The target was uL29, an archaeal protein of the large ribosomal subunit. Its site was a largely helical surface on which hydrophobic side chains lay among charged ones. All structures here were modelled, and every effect on binding was judged from a computed assessment of the interface rather than measured.

The target sequence was: MAILRSKEIRDKKMKARESSMIDLKRELAKLNSQKASGRIPENSGKIREIRRTVARILTINKEEVTSK

The starting antibody Fv was: VH: QVQLPESGPRLVKPSETLSLTCSVSGESITSSRAYWTWIRQHPGKGLEWIGNIRDSGITNYSPSLKTRLTISIDTSKNQFYLRLNSATAADTAVYYCARFLLGYSPDEDPVLGLDVWGQGTTVTVSS VL: DIVMTQSPLSLPVTPGEPASISCRSSQSLTIFKGFSWLDWYLQKPGQSPQLLIYLDFFQASGVPDRFSGSGSGTYFTLKISRVEAEDVGVYYCMQSVGRTSTFGQGTKVEIK

Here is the predicted structure of the unmutated complex.
């Protein structure tokens, strides 16, 4: 489901958000290295999904910071 | 494709108000999650972030300009505005409007940053 | 207010060689351990700036793979694996951690 799940993200504890972000960044670095070397094709969907998850989390964080 | 032309007077006298308009075309100013942003660049210098506004009217201003600065929005005209009171020669710069996108949607790759910029307009503050 | 300091301020390069630009912040830009509100922009001669990297890591649309960002906390690096003539211009880092943003001073990259 590509629909925004902002309430679920807002309900997560900060520590859980942090753990997820570390793992996502590590996975992205691995996938981007593979893509840069020309071993591209099947990583594109996974990179896009990780990007969407990161964007979701950080958008919610930004909105929380600026709504105060 | 989204475009952000800047417009307004090119010459402003000292102590008067510097006023600029950013006209958003290619999308409604309310249709994306964005901070509509003003940035300037002094002659031969780097970029300086001025401030932004959401379609809700919530603003954020650079502390160095905050006391003279007003950013406003008119969603019915698809425009947002910069007003900088008590202009001095130090306000001479190229002024840009830009979109800080908080972009995530089912149909597009996400972007979080100043992804669209206007072409810039030069404002000179001189007697 | 978060101060952003770039190094070097001027970077003469030879096409085909790697290049690296650093950006240091007066406060941590990391929101969660892993990602930071740190962007990189390029202003080519006579043009408006364009987004290269956002969240210290992600390439913006249409940006060649030779551009990469890395870093955390208060220290960030933009790398160009093989400089091309079209890469000349001024590079800026920008932080967006809180309500306001701050640019670095810029790094002018030019062919020597």

Numbering ran sequentially along each chain. Antibody residues are marked heavy or light, and all others belong to the target. At the outset, light CDR-L1 and CDR-L2 covered the surface around Met21, Lys25, Val54 and Leu58. Heavy CDR-H3 lay along the stretch from Arg48 to Lys62, while heavy CDR-H1 and light CDR-L3 met Lys62 and Thr66.

The first variant combined heavy Asp109→Ile with light Gly34→Ile and performed about as well in silico as the start, which remained the working design. In CDR-L1, light Ile34 kept the backbone hydrogen bond to Lys25 and added packing against Met21, Ile22 and Lys25. In CDR-H3, heavy Ile109 gave up a salt bridge to Arg48. The gain and the loss may have cancelled.

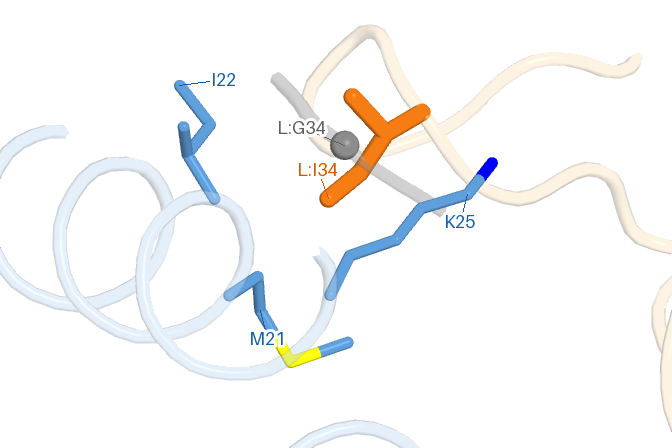
Light Gly34→Ile is shown beside Met21, Ile22 and Lys25, with the old side chain gray, the new one orange and target residues blue. Each close-up shows one of several predicted models, with close polar atoms joined by dashes; the description keeps to bonds found in a majority of the models.

Heavy Leu102→Lys and Tyr104→Ala, together with light Phe35→Leu and Tyr54→Phe, gave a poorer predicted binder. It could not be placed reliably on the target, so its contacts were unknown. Heavy Leu102 had rested on Thr59 and Lys62, heavy Tyr104 on Ala55, Arg56 and Thr59, and light Phe35 on Met21, Lys25 and Val54. Light Tyr54, in the framework, had made no stable contact. Altering three packing residues at once may have been too much.

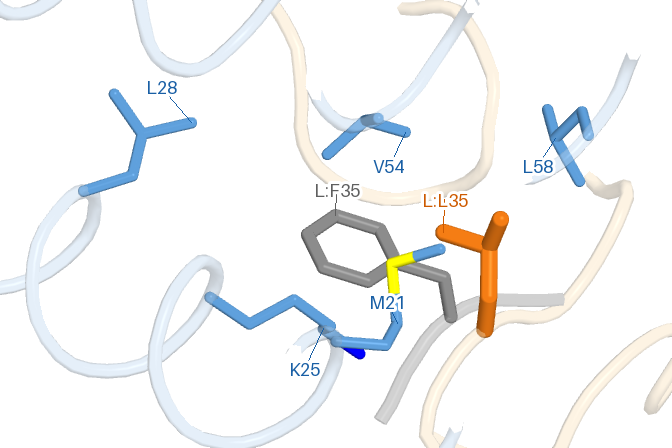
Light Phe35→Leu is shown with Met21, Lys25, Leu28, Val54 and Leu58.

A variant carrying heavy Tyr104→Glu and Pro106→Leu with light Phe35→Leu and Arg99→Gly also underperformed in silico. Again the binding mode was uncertain. Besides removing two aromatic rings, it altered heavy Pro106, whose backbone had bonded to Arg52, and stripped light Arg99 of the side chain that reached Thr66. No single replacement could be blamed.

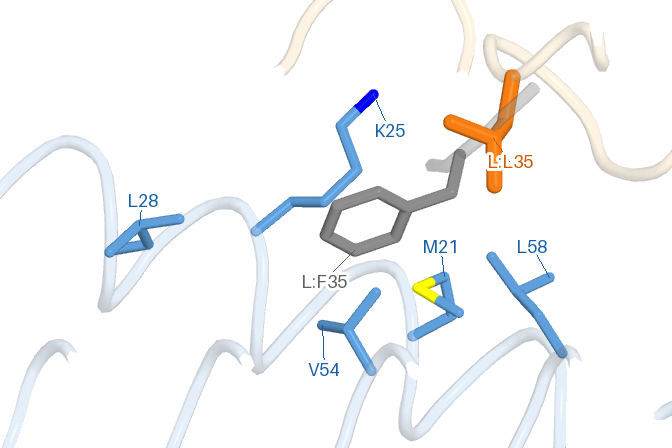
Light Phe35→Leu is drawn among Met21, Lys25, Leu28, Val54 and Leu58.

With light Trp37→Phe and Phe58→Asn, predicted binding was poorer, and no dependable arrangement emerged. Light Trp37 had lain against Leu58 and Lys62, and light Phe58, in CDR-L2, against Leu28, Arg51 and Val54. A smaller ring and a polar amide would probably have covered these aliphatic surfaces less well.

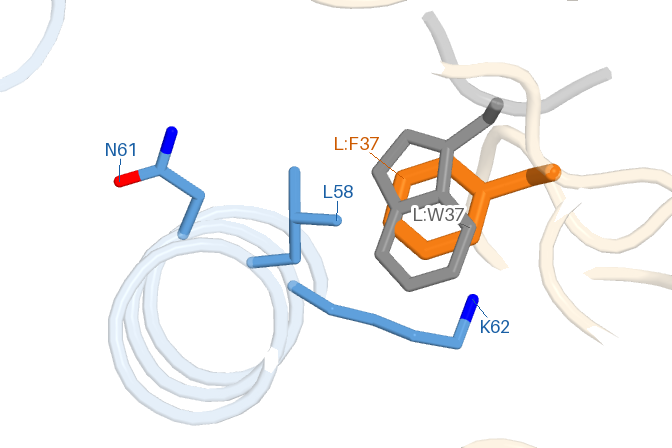
Light Trp37→Phe is shown near Leu58, Asn61 and Lys62.

Heavy Ile58→Asn paired with light Val97→Leu outperformed the start in silico and became the working design. The heavy CDR-H2 residue lost a glancing contact with Thr66, and the light CDR-L3 residue still only brushed Lys62 and Val65. Neither explained the gain directly. Elsewhere, heavy Arg33, Leu102 and Tyr104 picked up packing with Thr59, Glu63 and Arg52, respectively.

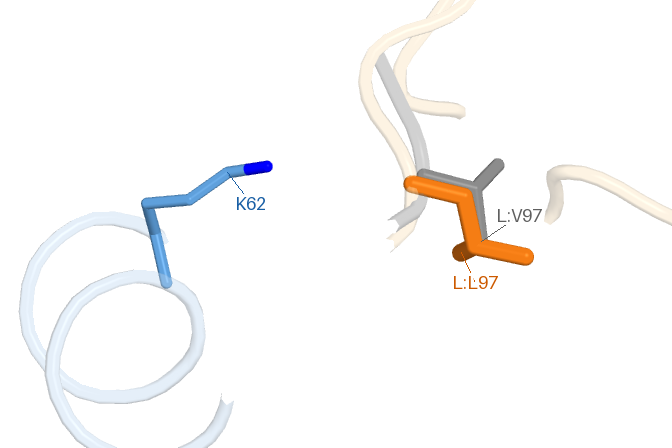
Light Val97→Leu is shown beside Lys62.

Heavy Leu112→Phe with light Trp37→Phe and Arg99→Lys made a poorer predicted binder, whose position on the target was unresolved. Heavy Leu112 had touched Ala55, and light Arg99 had bonded to the backbone of Thr66 and Lys68. Light Trp37→Phe had now twice accompanied an uncertain complex, which suggested a need for the larger indole ring, although the replacement was never tested alone.

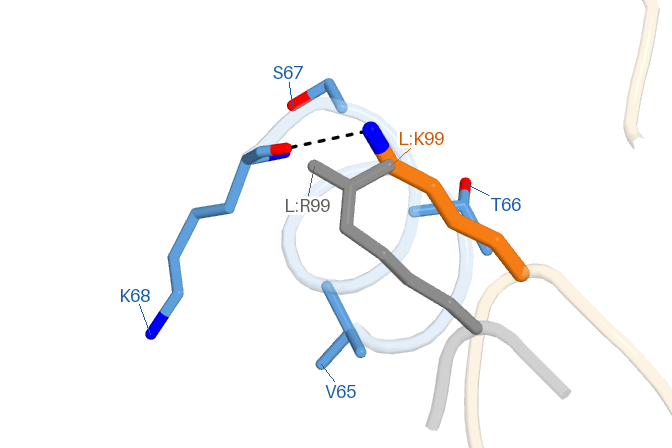
Light Arg99→Lys is shown with Val65, Thr66, Ser67 and Lys68.

The combination of heavy Leu102→Ile and light Leu97→Trp fell below the working design in silico. Heavy Ile102 kept Thr59 and Glu63 and gained a backbone hydrogen bond to Thr59, but lost Lys62, as did heavy Tyr35. Light Trp97 merely grazed Lys62 despite its bulk. Heavy Arg33 also came close to Arg10, so like-charge repulsion may have added to the cost.

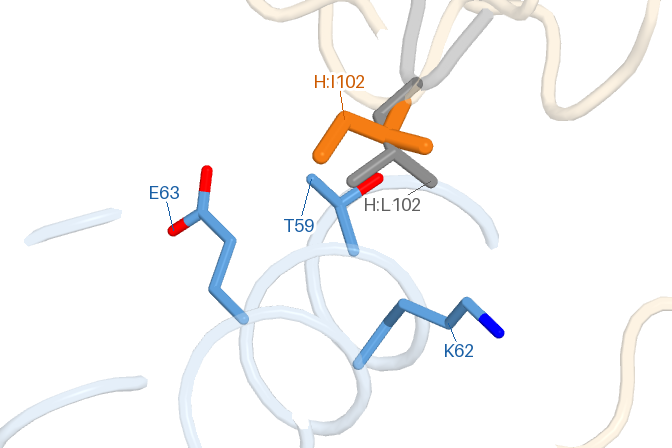
Heavy Leu102→Ile is shown with Thr59, Lys62 and Glu63.

Heavy Ala34→Pro and Asn58→Ile, joined by light Gly34→Val, produced a better predicted binder, and all three were carried forward. Light Val34 packed against Met21, Ile22 and Lys25 and retained the backbone bond, just as isoleucine had. A branched hydrophobic side chain seemed to suit this patch, which glycine could not cover. The restored heavy Ile58 touched Ser67, while heavy Pro34 made no lasting contact. The credit could not be divided among them.

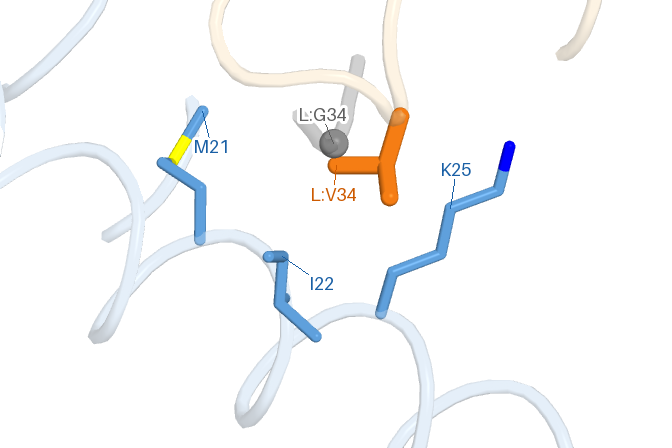
Light Gly34→Val is shown against Met21, Ile22 and Lys25.

Heavy Tyr35→Leu and Leu102→Ser with light Phe35→Ser and Phe58→Tyr left predicted binding essentially unchanged, and were not kept. Heavy Leu35 retained only packing on Thr66, heavy Ser102 left the interface, and light Tyr58 held Arg51 but lost Leu28. Light Ser35 traded its former packing for a hydrogen bond to Lys25 and contact with Leu58. New hydrogen bonds from heavy Arg54 to Thr66 and heavy Tyr104 to Arg10 may have compensated. The ring of light Phe35 was evidently dispensable in this setting.

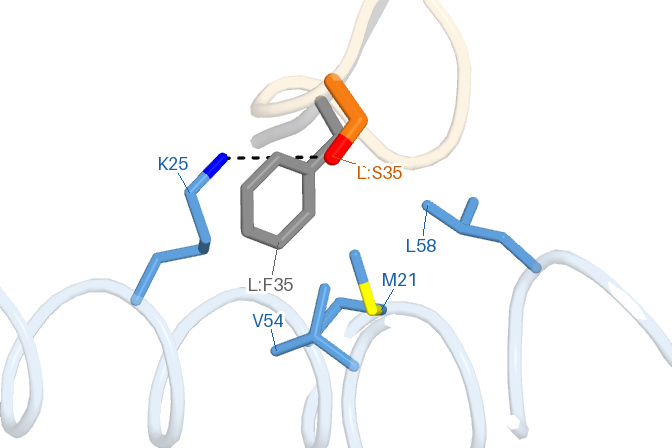
Light Phe35→Ser is shown with Met21, Lys25, Val54 and Leu58.

Heavy Leu101→Arg and light Arg99→Lys together outperformed the working design in silico and were adopted. Heavy position 101 had no steady contact before or after, and light Lys99 stayed against Thr66 but lost the hydrogen bond to its backbone. The benefit may have been indirect, through the seating of CDR-H3: heavy Phe100 now met Lys62, and heavy Tyr104 packed against Thr59 and bonded to Glu63.

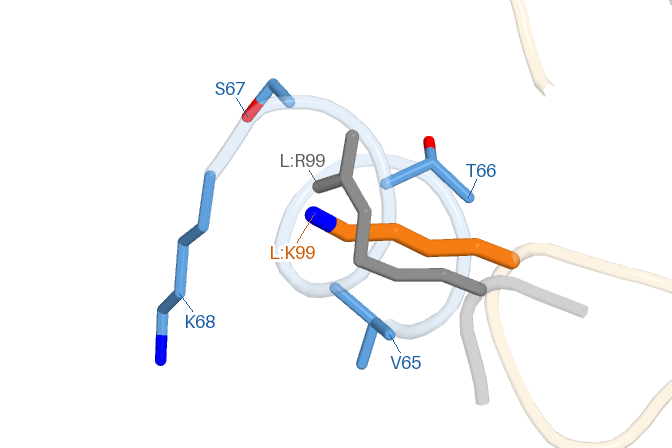
Light Arg99→Lys is drawn beside Val65, Thr66, Ser67 and Lys68.

Heavy Leu112→Phe, made with light Tyr54→Gln and Gln59→Ile, yielded a poorer predicted binder. Heavy Phe112 reached only the same Ala55 and Leu58 as leucine. Light Tyr54 and the backbone of light Gln59 had by then formed hydrogen bonds to Arg51, and both bonds disappeared. That loss was a plausible cause, though heavy-chain contacts with Thr59 and Lys62 also changed.

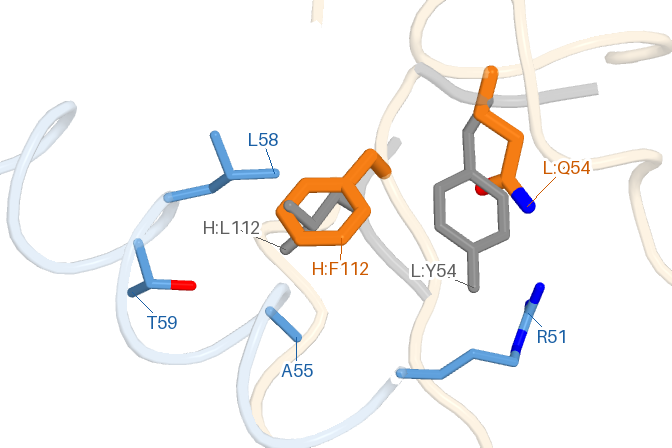
Heavy Leu112→Phe and light Tyr54→Gln are shown with Arg51, Ala55, Leu58 and Thr59.

A variant with light Phe32→Val, Phe35→Arg and Ser96→Gln underperformed in silico. Light Phe32 had nestled among Met14, Arg17, Glu18, Met21, Ile57, Leu58 and Asn61, whereas valine held none of them. The antibody shifted, light Arg35 exchanged its hydrophobic contacts for a salt bridge to Glu18, and heavy Tyr35 lost Lys62 and Thr66. Light Gln96 kept the backbone bond to Lys62. The new ion pair apparently could not repay the emptied pocket.

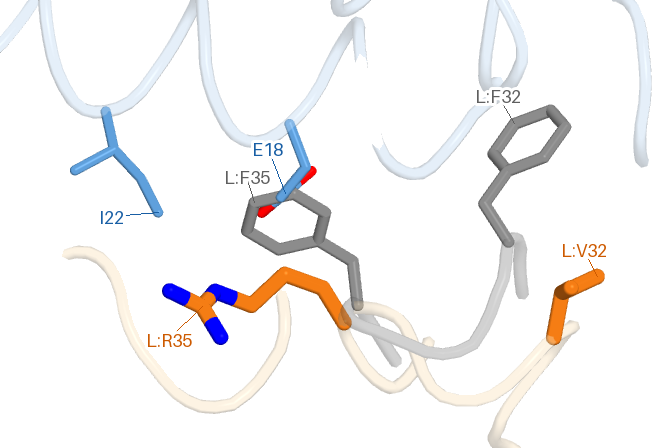
Light Phe32→Val and Phe35→Arg are shown near Glu18 and Ile22, with the old binder laid onto the new pose.

Predicted binding was also poorer with light Lys33→Asn and Asp56→Ile. Light Lys33 had packed against Glu18 and formed a salt bridge with it, while the shorter, neutral asparagine offered only a hydrogen bond. Light position 56, initially paired with Lys25, had no stable contact in the working design or the variant. The lost charge pairing was therefore the more direct explanation.

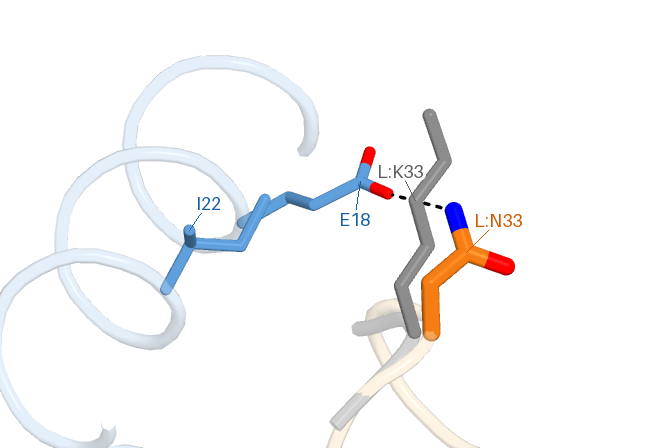
Light Lys33→Asn is shown with Glu18 and Ile22.

Light Leu29→Val, Phe32→Tyr, Leu55→Ile and Ala60→Phe gave a better predicted binder, which became the working design. Light Tyr32 preserved the packing of phenylalanine, and its hydroxyl allowed a new hydrogen bond, made to Arg17. Light Ile55 remained on Leu58, and light positions 29 and 60 stayed out of contact. Nearby, light Trp37 gained a hydrogen bond to Asn61. The tyrosine was a likely contributor, but was not isolated.

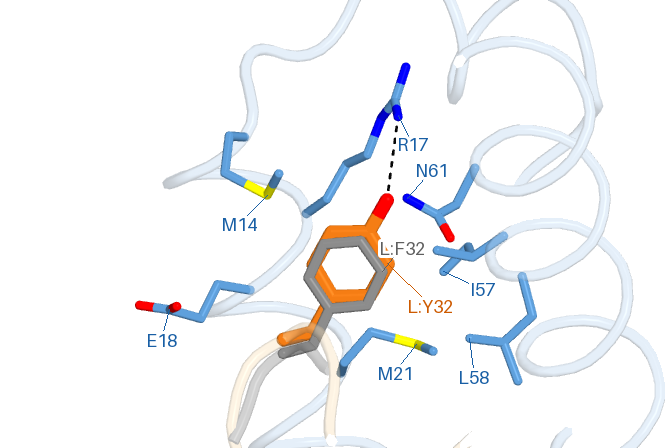
Light Phe32→Tyr is shown among Met14, Arg17, Glu18, Met21, Ile57, Leu58 and Asn61.

Heavy Pro106→Trp with light Tyr32→Arg was a far poorer predicted binder. Heavy Trp106 kept the backbone bond to Arg52 and added packing on Arg56, but light Arg32 touched only Glu18, and the bond from light Trp37 to Asn61 vanished. A flexible cation was probably ill suited to a largely hydrophobic pocket bordered by Arg17.

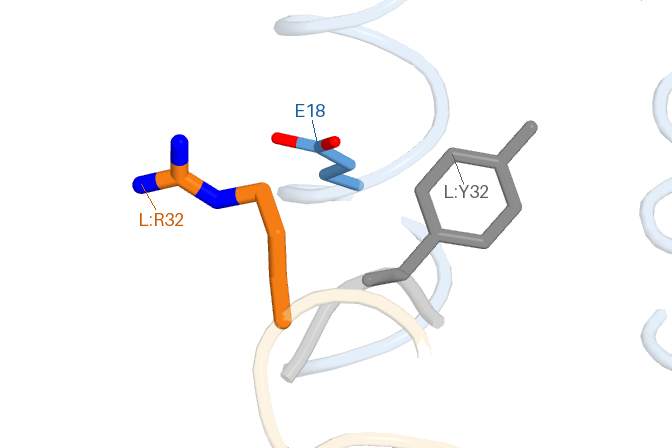
Light Tyr32→Arg is shown beside Glu18, with the old binder laid onto the new pose.

Heavy Pro110→Gln and light Ile55→Met made no appreciable difference in silico and were not retained. Heavy Gln110 lay against Arg51 and Arg52 as proline had, and light Met55 still met Leu58, suggesting some latitude at both positions.

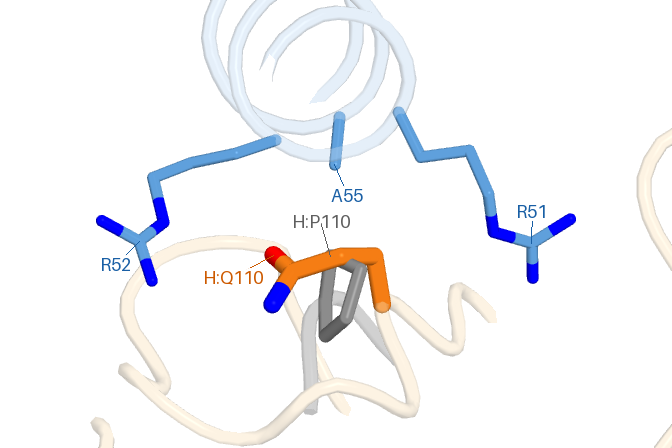
Heavy Pro110→Gln is shown with Arg51, Arg52 and Ala55.

The best design overall was the one that introduced light Tyr32, a far better predicted binder than the start, with a confidently modelled interface. It carried heavy Pro34 and Arg101, and light Val29, Tyr32, Val34, Ile55, Phe60, Leu97 and Lys99.

Its sequence was: VH: QVQLPESGPRLVKPSETLSLTCSVSGESITSSRPYWTWIRQHPGKGLEWIGNIRDSGITNYSPSLKTRLTISIDTSKNQFYLRLNSATAADTAVYYCARFRLGYSPDEDPVLGLDVWGQGTTVTVSS VL: DIVMTQSPLSLPVTPGEPASISCRSSQSVTIYKVFSWLDWYLQKPGQSPQLLIYIDFFQFSGVPDRFSGSGSGTYFTLKISRVEAEDVGVYYCMQSLGKTSTFGQGTKVEIK

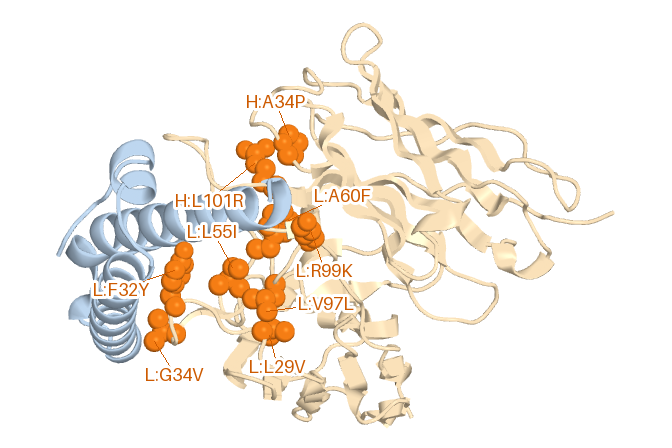
The final complex is shown with the target pale blue, the binder pale orange and side chains that differ from the start as orange spheres.

The predictions favored, above all, an aromatic ring at light position 32, filling the pocket between Met14, Met21, Ile57 and Leu58, with tyrosine also bonding to Arg17. Around it they favored a branched hydrophobic residue at light 34 against Met21 and Ile22, lysine at light 33 for Glu18, tryptophan at light 37 over Leu58 and Lys62, an aromatic at light 58 near Arg51, and a hydrogen-bonding tyrosine at light 54. The heavy chain completed the interface with Tyr104 at Thr59 and Glu63, Arg54 paired with Glu63, and Leu112 on Ala55 and Leu58. Since replacements always came in groups, these preferences remained inferences. The changes to avoid, on this computed evidence, were a small or charged residue at light 32, a smaller ring at light 37, and loss of the polar partners of Glu18 and Arg51.